# DsrF nanobody: the acidic site and the loops that read it

One glutamate gives this site its character. It sits in a loop of the target between a helix and a strand, with more acidic residues on either side, and all three binding loops of the starting binder reach it. The target is DsrF, an intracellular sulfur oxidation protein from Oceanospirillales, and the binder is a 125-residue nanobody. Every structure and binding outcome below was computed by a prediction model, not measured, so real binding is unknown.

Target (DsrF): MASLCILSSHTPYGSTLVRDGIETLLVAASYDLDTALVALGPGILQLLKEQAPDALPGKNTSSMLMALELYGVESVYVCQEDLHEYGLTCEDLLIETKAIARSELAGLLSSFDHVLNF

Starting binder: QVQLVESGGGLVQAGGSLRLACIASGRTSSIRRMAWFRQAPGKEREFVAAILRRTGFDYYGESVKGRFTISRDNAKNTVYLQMNRLKPEDTAVYFCAAATRRSRYRREPEAYDFWGQGTQVTVSS

## The site and the starting interface

Residues are numbered sequentially along each chain. The central glutamate is target E74. Around it lie D32 and D34 on one side and E69 and E96 on the other, with K98 as a basic exception.

The starting binder met this surface largely with arginines. In CDR1, R32 and R33 paired with the acids. In CDR2, R54 bridged D34, F57 lay along the strand from S75 to Y77, and D58 paired with K98. In CDR3, R102 reached D32, while R106 and R107 held E69.

## The CDR2 strand face and the CDR3 tip

As a variant of the running best, L52V/G56I/R104F was predicted to be a weaker binder of the target. L52 had packed on E74, G56 had made a backbone hydrogen bond to K98, and R104 had rested on L70. The model gave no dependable pose for the variant. One possible reason is the bulk that G56I added where there had been no side chain. The starting design stayed the running best.

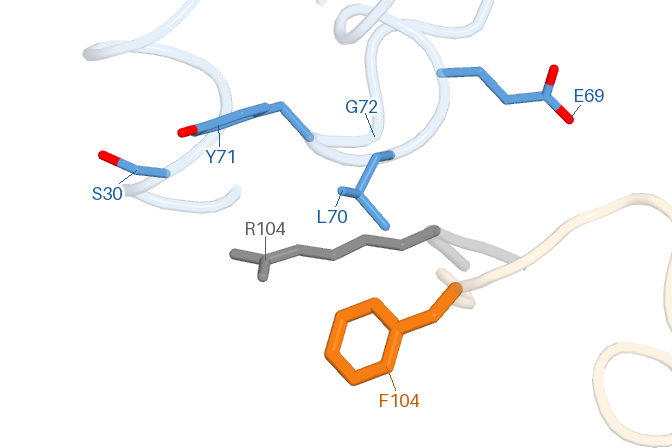
R104F, laid onto the earlier design's pose, near target residues E69, L70 and Y71, with the old side chain gray, the new one orange and the target blue. Here and below, any dashes link polar atoms that lie close in one sampled model; some don't hold up in repeat predictions, and the text doesn't count them.

In the presence of F57V/R107P, binding to the target appeared diminished in the prediction. F57 had covered E74 through Y77 as well as T97 and K98, and R107 had bridged E69 and E96. No trustworthy pose came back, but valine has no aromatic ring to spread over the strand, which may have contributed. Neither mutation was kept.

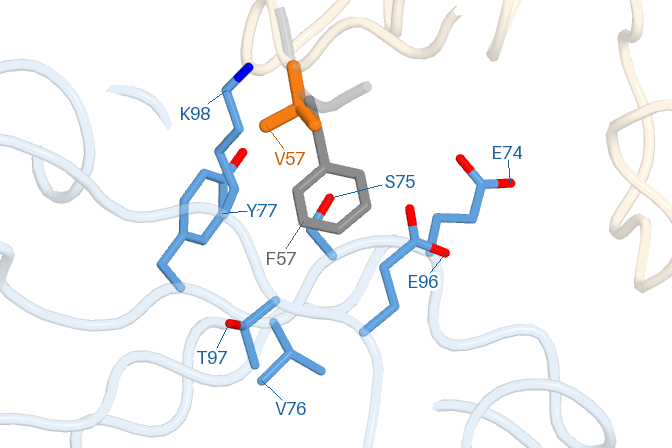
F57V beside target residues S75, V76, Y77 and K98.

From what the model said, R102I/S103W likely diminished binding. R102 had bridged D32 and packed on G72 and E74, while S103 had made no steady contact. The new contacts could not be read with confidence. The bulk of tryptophan at 103 is a plausible cause, though R102I changed at the same time. The running best was unchanged.

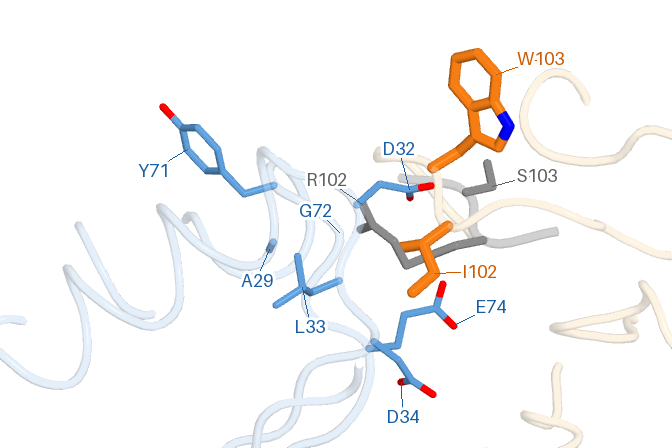
R102I and S103W near target residues D32, G72 and E74.

Flag on F57Y/R104G: possible affinity gain, as predicted. Y57 still packed on S75, V76, Y77 and K98, and its side chain added a hydrogen bond to the backbone of V76. G104 kept only a slight touch on E69 and L70, and hydrogen bonds from T55 to Y77 and G56 to K98 were lost. Tyrosine's mix of ring and hydroxyl probably suited the strand, but the mutations were not separated. Both were carried forward.

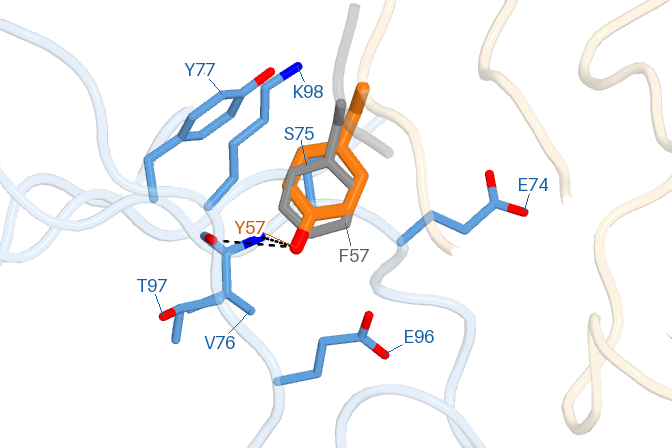
F57Y beside target residues S75, V76, Y77 and K98.

## The K98 end and the D32 loop

For the binder in complex with the target, the T55I/D58Q variant was modelled as a strongly affinity-reducing change. T55 had by now only brushed Y77, whereas D58 held a salt bridge with K98. The variant's own pose was too uncertain to use. Glutamine is neutral and cannot replace that salt bridge, a likely part of the loss. Both mutations were dropped.

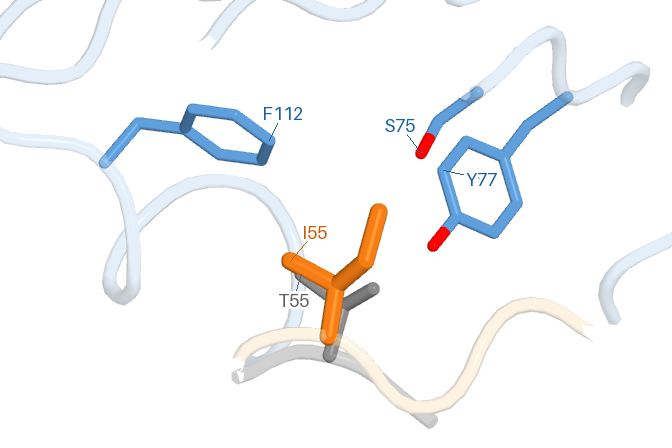
T55I, laid onto the earlier design's pose, near target residues S75, Y77 and F112.

With R102G/A111G, this binder was predicted to grip the target better. R102 gave up its salt bridge with D32 and its packing there, leaving a backbone hydrogen bond from G102 to D32. R32 in CDR1 then formed its own salt bridge with D32, and R33 packed on E74, while Y105 lost its packing on L70. Removing the large side chain may have made room for R32. Position 111 made no steady contact before or after, so its share is unclear. Both mutations joined the running best.

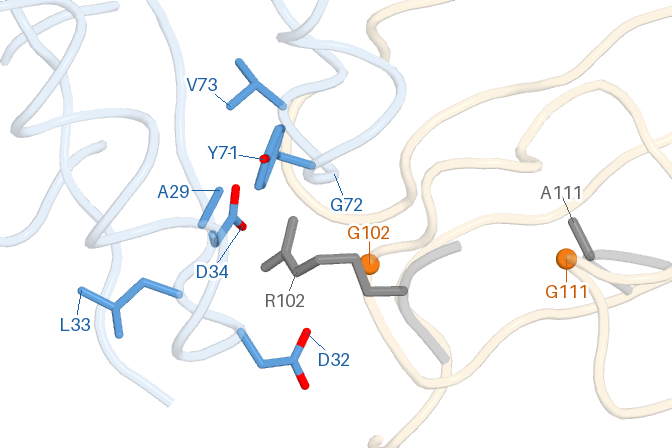
R102G and A111G near target residues D32, L33 and G72.

As a variant of the running best, R32F/R54S/Y57A was predicted to be a much weaker binder of the target. R32 had bridged D32, R54 had bridged D34 and packed on F112, and Y57 had covered the strand. No reliable pose replaced these contacts. The loss of positive charge facing the two aspartates is a reasonable inference, though Y57A may have mattered as much. The running best stood.

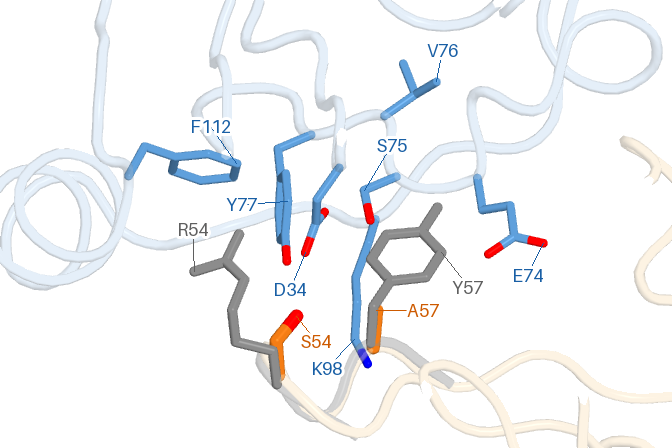
R54S and Y57A, laid onto the earlier design's pose, near target residues D34, V76, Y77 and F112.

In the presence of R33I/G102S/S103F, predicted binding to the target appeared severely diminished. R33 had paired with E74, G102 had held D32 through its backbone, and S103 had lightly touched E69, G72 and E74. The model could not place the variant securely. Bulk at 103 is again a candidate, as with tryptophan, but three mutations are entangled here. None was kept.

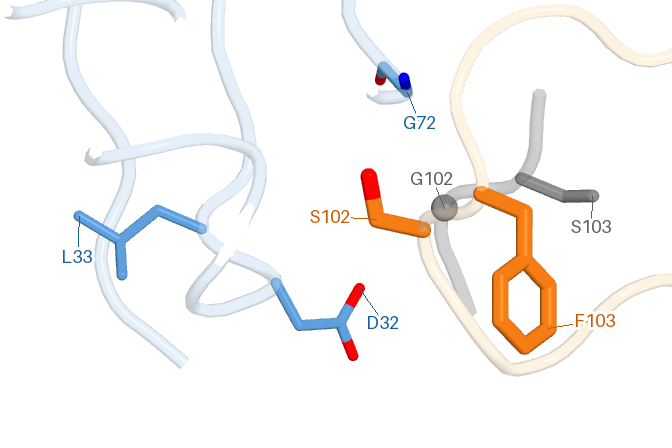
G102S and S103F, laid onto the earlier design's pose, near target residues D32, L33 and G72.

## The E69 helix and the D34 strand

From what the model said, Y57H/R106L likely diminished binding by a wide margin. Y57 had packed along the strand and bonded to the backbone of V76, and R106 had bridged E69 and bonded to the backbone of E74. The replacement contacts were not resolved. Leucine carries no charge to answer E69, which probably hurt. The running best did not change.

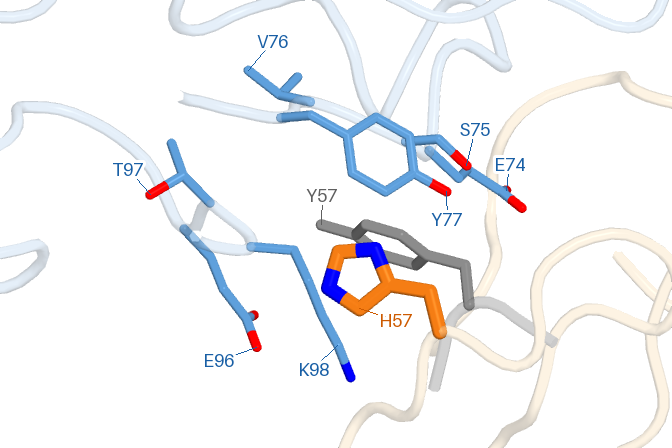
Y57H beside target residues S75, V76, Y77 and K98.

Flag on G104S/R106K: possible affinity loss, as predicted. S104 packed on L70, more than G104 had managed. K106 still packed on E69 but lost the salt bridge, and its backbone partner moved from E74 to V73. R32 gained a salt bridge with E74, while R33 and Y57 no longer packed there. Lysine has the charge but fewer hydrogen-bonding groups than arginine, which may explain the poorer hold. Both mutations were set aside.

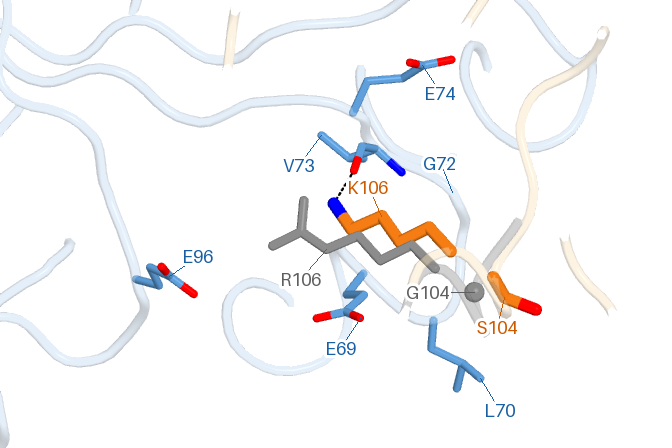
G104S and R106K near target residues E69, L70, V73 and E74.

For the binder in complex with the target, the R32K/R54Y variant was modelled as a strongly affinity-reducing change. R32 had packed on M1 and bridged D32, and R54 had joined D34, the backbone of S111 and F112. No confident arrangement emerged. R32K preserved the charge but R54Y did not, so the unanswered D34 is one likely factor. The earlier arginines remained.

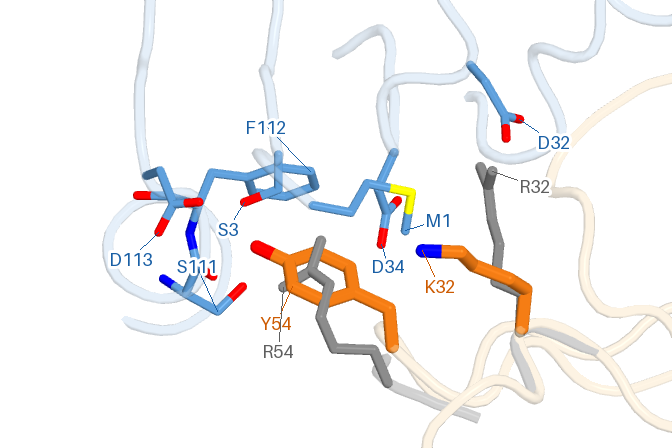
R32K and R54Y, laid onto the earlier design's pose, near target residues D32, D34, S111 and F112.

With T100V/S103A/G104R, this binder was predicted to grip the target better. A103 packed on G72 and E74, where S103 had made only light contact. R104, the starting residue restored, still touched the helix only slightly, and position 100 made no steady contact. The salt bridge with E74 passed from R33 to R32. A small nonpolar side chain may suit the tight space at 103, but the gain belongs to the set. All three mutations were carried forward.

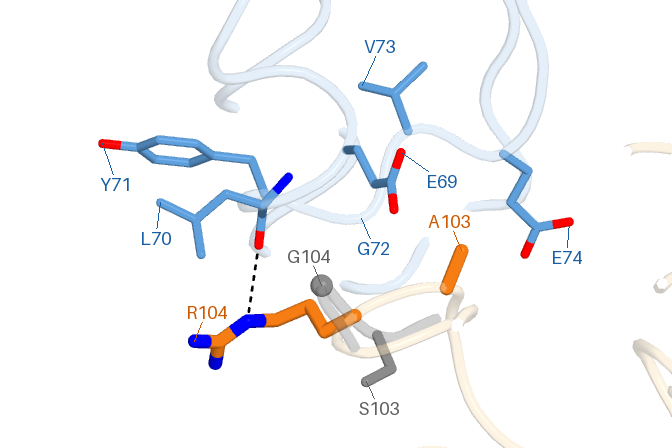
S103A and G104R near target residues E69, L70, G72 and E74.

As a variant of the running best, R104Q/R106N was predicted to be a much weaker binder of the target. R104 had only grazed the helix, whereas R106 had bridged E69 and bonded to the backbone of E74. The variant's pose was not dependable. Asparagine is neutral and shorter, so the loss of the E69 salt bridge is the likelier cause. The running best was retained.

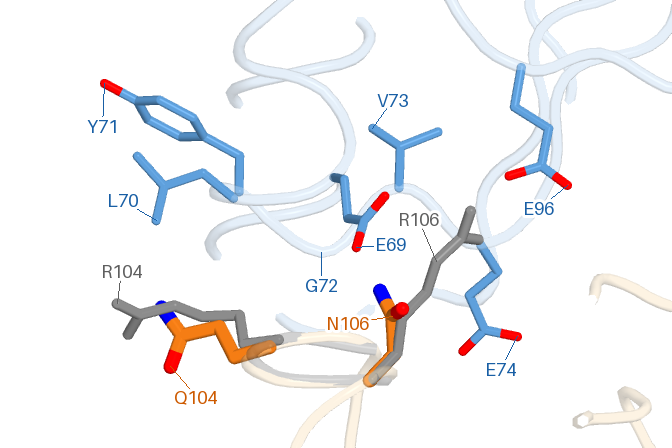
R104Q and R106N, laid onto the earlier design's pose, near target residues E69, L70 and E74.

## Around E74 and E96

In the presence of L52F/Y59A, binding to the target appeared diminished in the prediction. F52 still packed on E74, and Y59A ended only a slight touch on E96. R32 swapped its salt bridge with E74 for one with D34, and T55 gained a hydrogen bond to E74. These contacts do not clearly explain the drop. Neither mutation was kept.

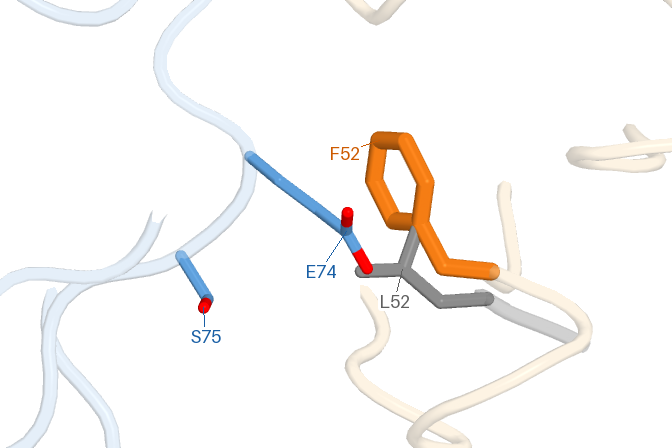
L52F near target residues E74 and S75.

From what the model said, R54S/A103S/R107K likely diminished binding by a wide margin. S54 lost all steady contact with D34, S111 and F112. K107 kept E96 but let go of E69, and S103 packed much as A103 had. New bonds from R32 to D34 and T55 to Y77 did not make up the difference. Serine is short and uncharged, which probably left D34 poorly served. All three mutations were rejected.

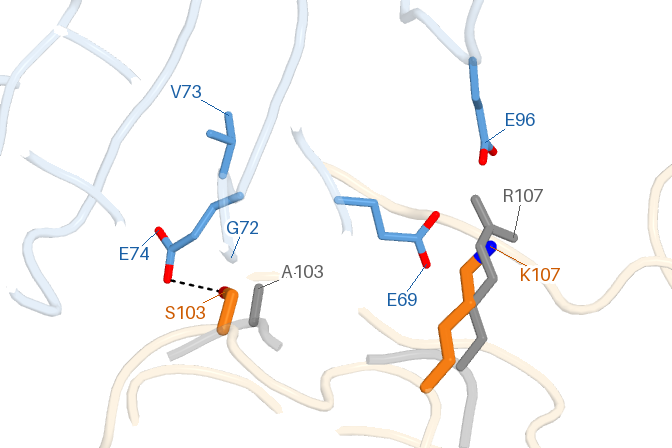
A103S and R107K near target residues E69, G72, E74 and E96.

Flag on R32K/L52I: possible affinity loss, as predicted. I52 packed on E74 just as L52 had. K32 stayed on M1 and bridged D34, but lost D32 and E74. Lysine's single charged amine may serve neighbouring acids less well than arginine's broader group. The running best kept R32 and L52.

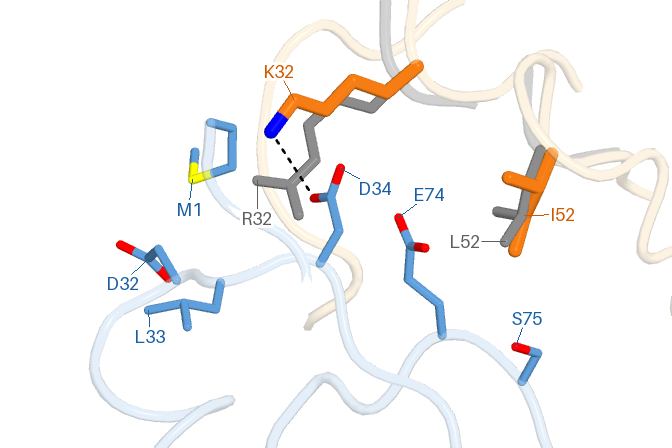
R32K and L52I near target residues M1, D32, D34 and E74.

For the binder in complex with the target, the L52I/R106Y variant was modelled as a strongly affinity-reducing change. I52 again held E74. Y106 packed on E69 but lost both the salt bridge and the bond to the backbone of E74, and R107 stopped packing on E69. R32 and R54 picked up contacts around D34 and S3. Tyrosine's lack of positive charge is the probable weakness. Neither mutation was adopted.

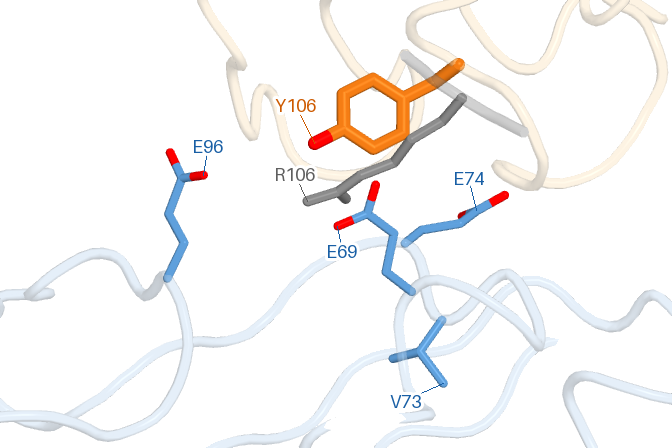
R106Y near target residues E69, V73, E74 and E96.

## The full complex

The overall best was the variant that introduced T100V/S103A/G104R. Relative to the start it carried F57Y, T100V, R102G, S103A and A111G, and its predicted binding was far better.

Final binder: QVQLVESGGGLVQAGGSLRLACIASGRTSSIRRMAWFRQAPGKEREFVAAILRRTGYDYYGESVKGRFTISRDNAKNTVYLQMNRLKPEDTAVYFCAAAVRGARYRREPEGYDFWGQGTQVTVSS

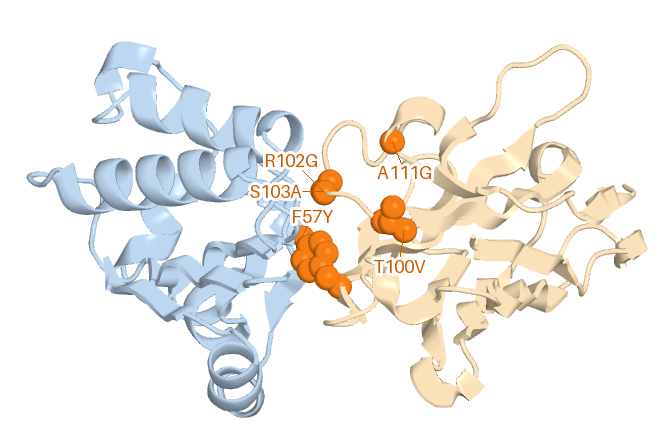
The whole final complex, with the target pale blue, the binder pale orange, and the side chains that differ from the start as orange spheres.

## What this target wants from a binder

The predictions favor arginines matched to the acidic patch. R106 has the most consistent support: leucine, lysine, asparagine and tyrosine all came with losses, and lysine's was the mildest. R54 should stay to serve D34 and F112, and R32 to serve D32 and E74. R107 also looks worth keeping for E69 and E96. Every one of these tests included other mutations, so no single share is certain.

At 57 the strand favors a large aromatic residue. Tyrosine came with a gain, while valine, alanine and histidine came with losses. D58 is the sensible partner for K98, though its one test also changed T55.

In CDR3, small residues look best at 102 and 103. Glycine at 102 and alanine at 103 came with gains, and the bulky aromatics tried at 103 with losses. Serine at 102 also appeared in a poor variant, so small size alone may not be enough. Position 104 remains open, since both glycine and arginine appeared in improved variants. Above all, the predictions advise against neutralizing the arginines that face E69 and D34.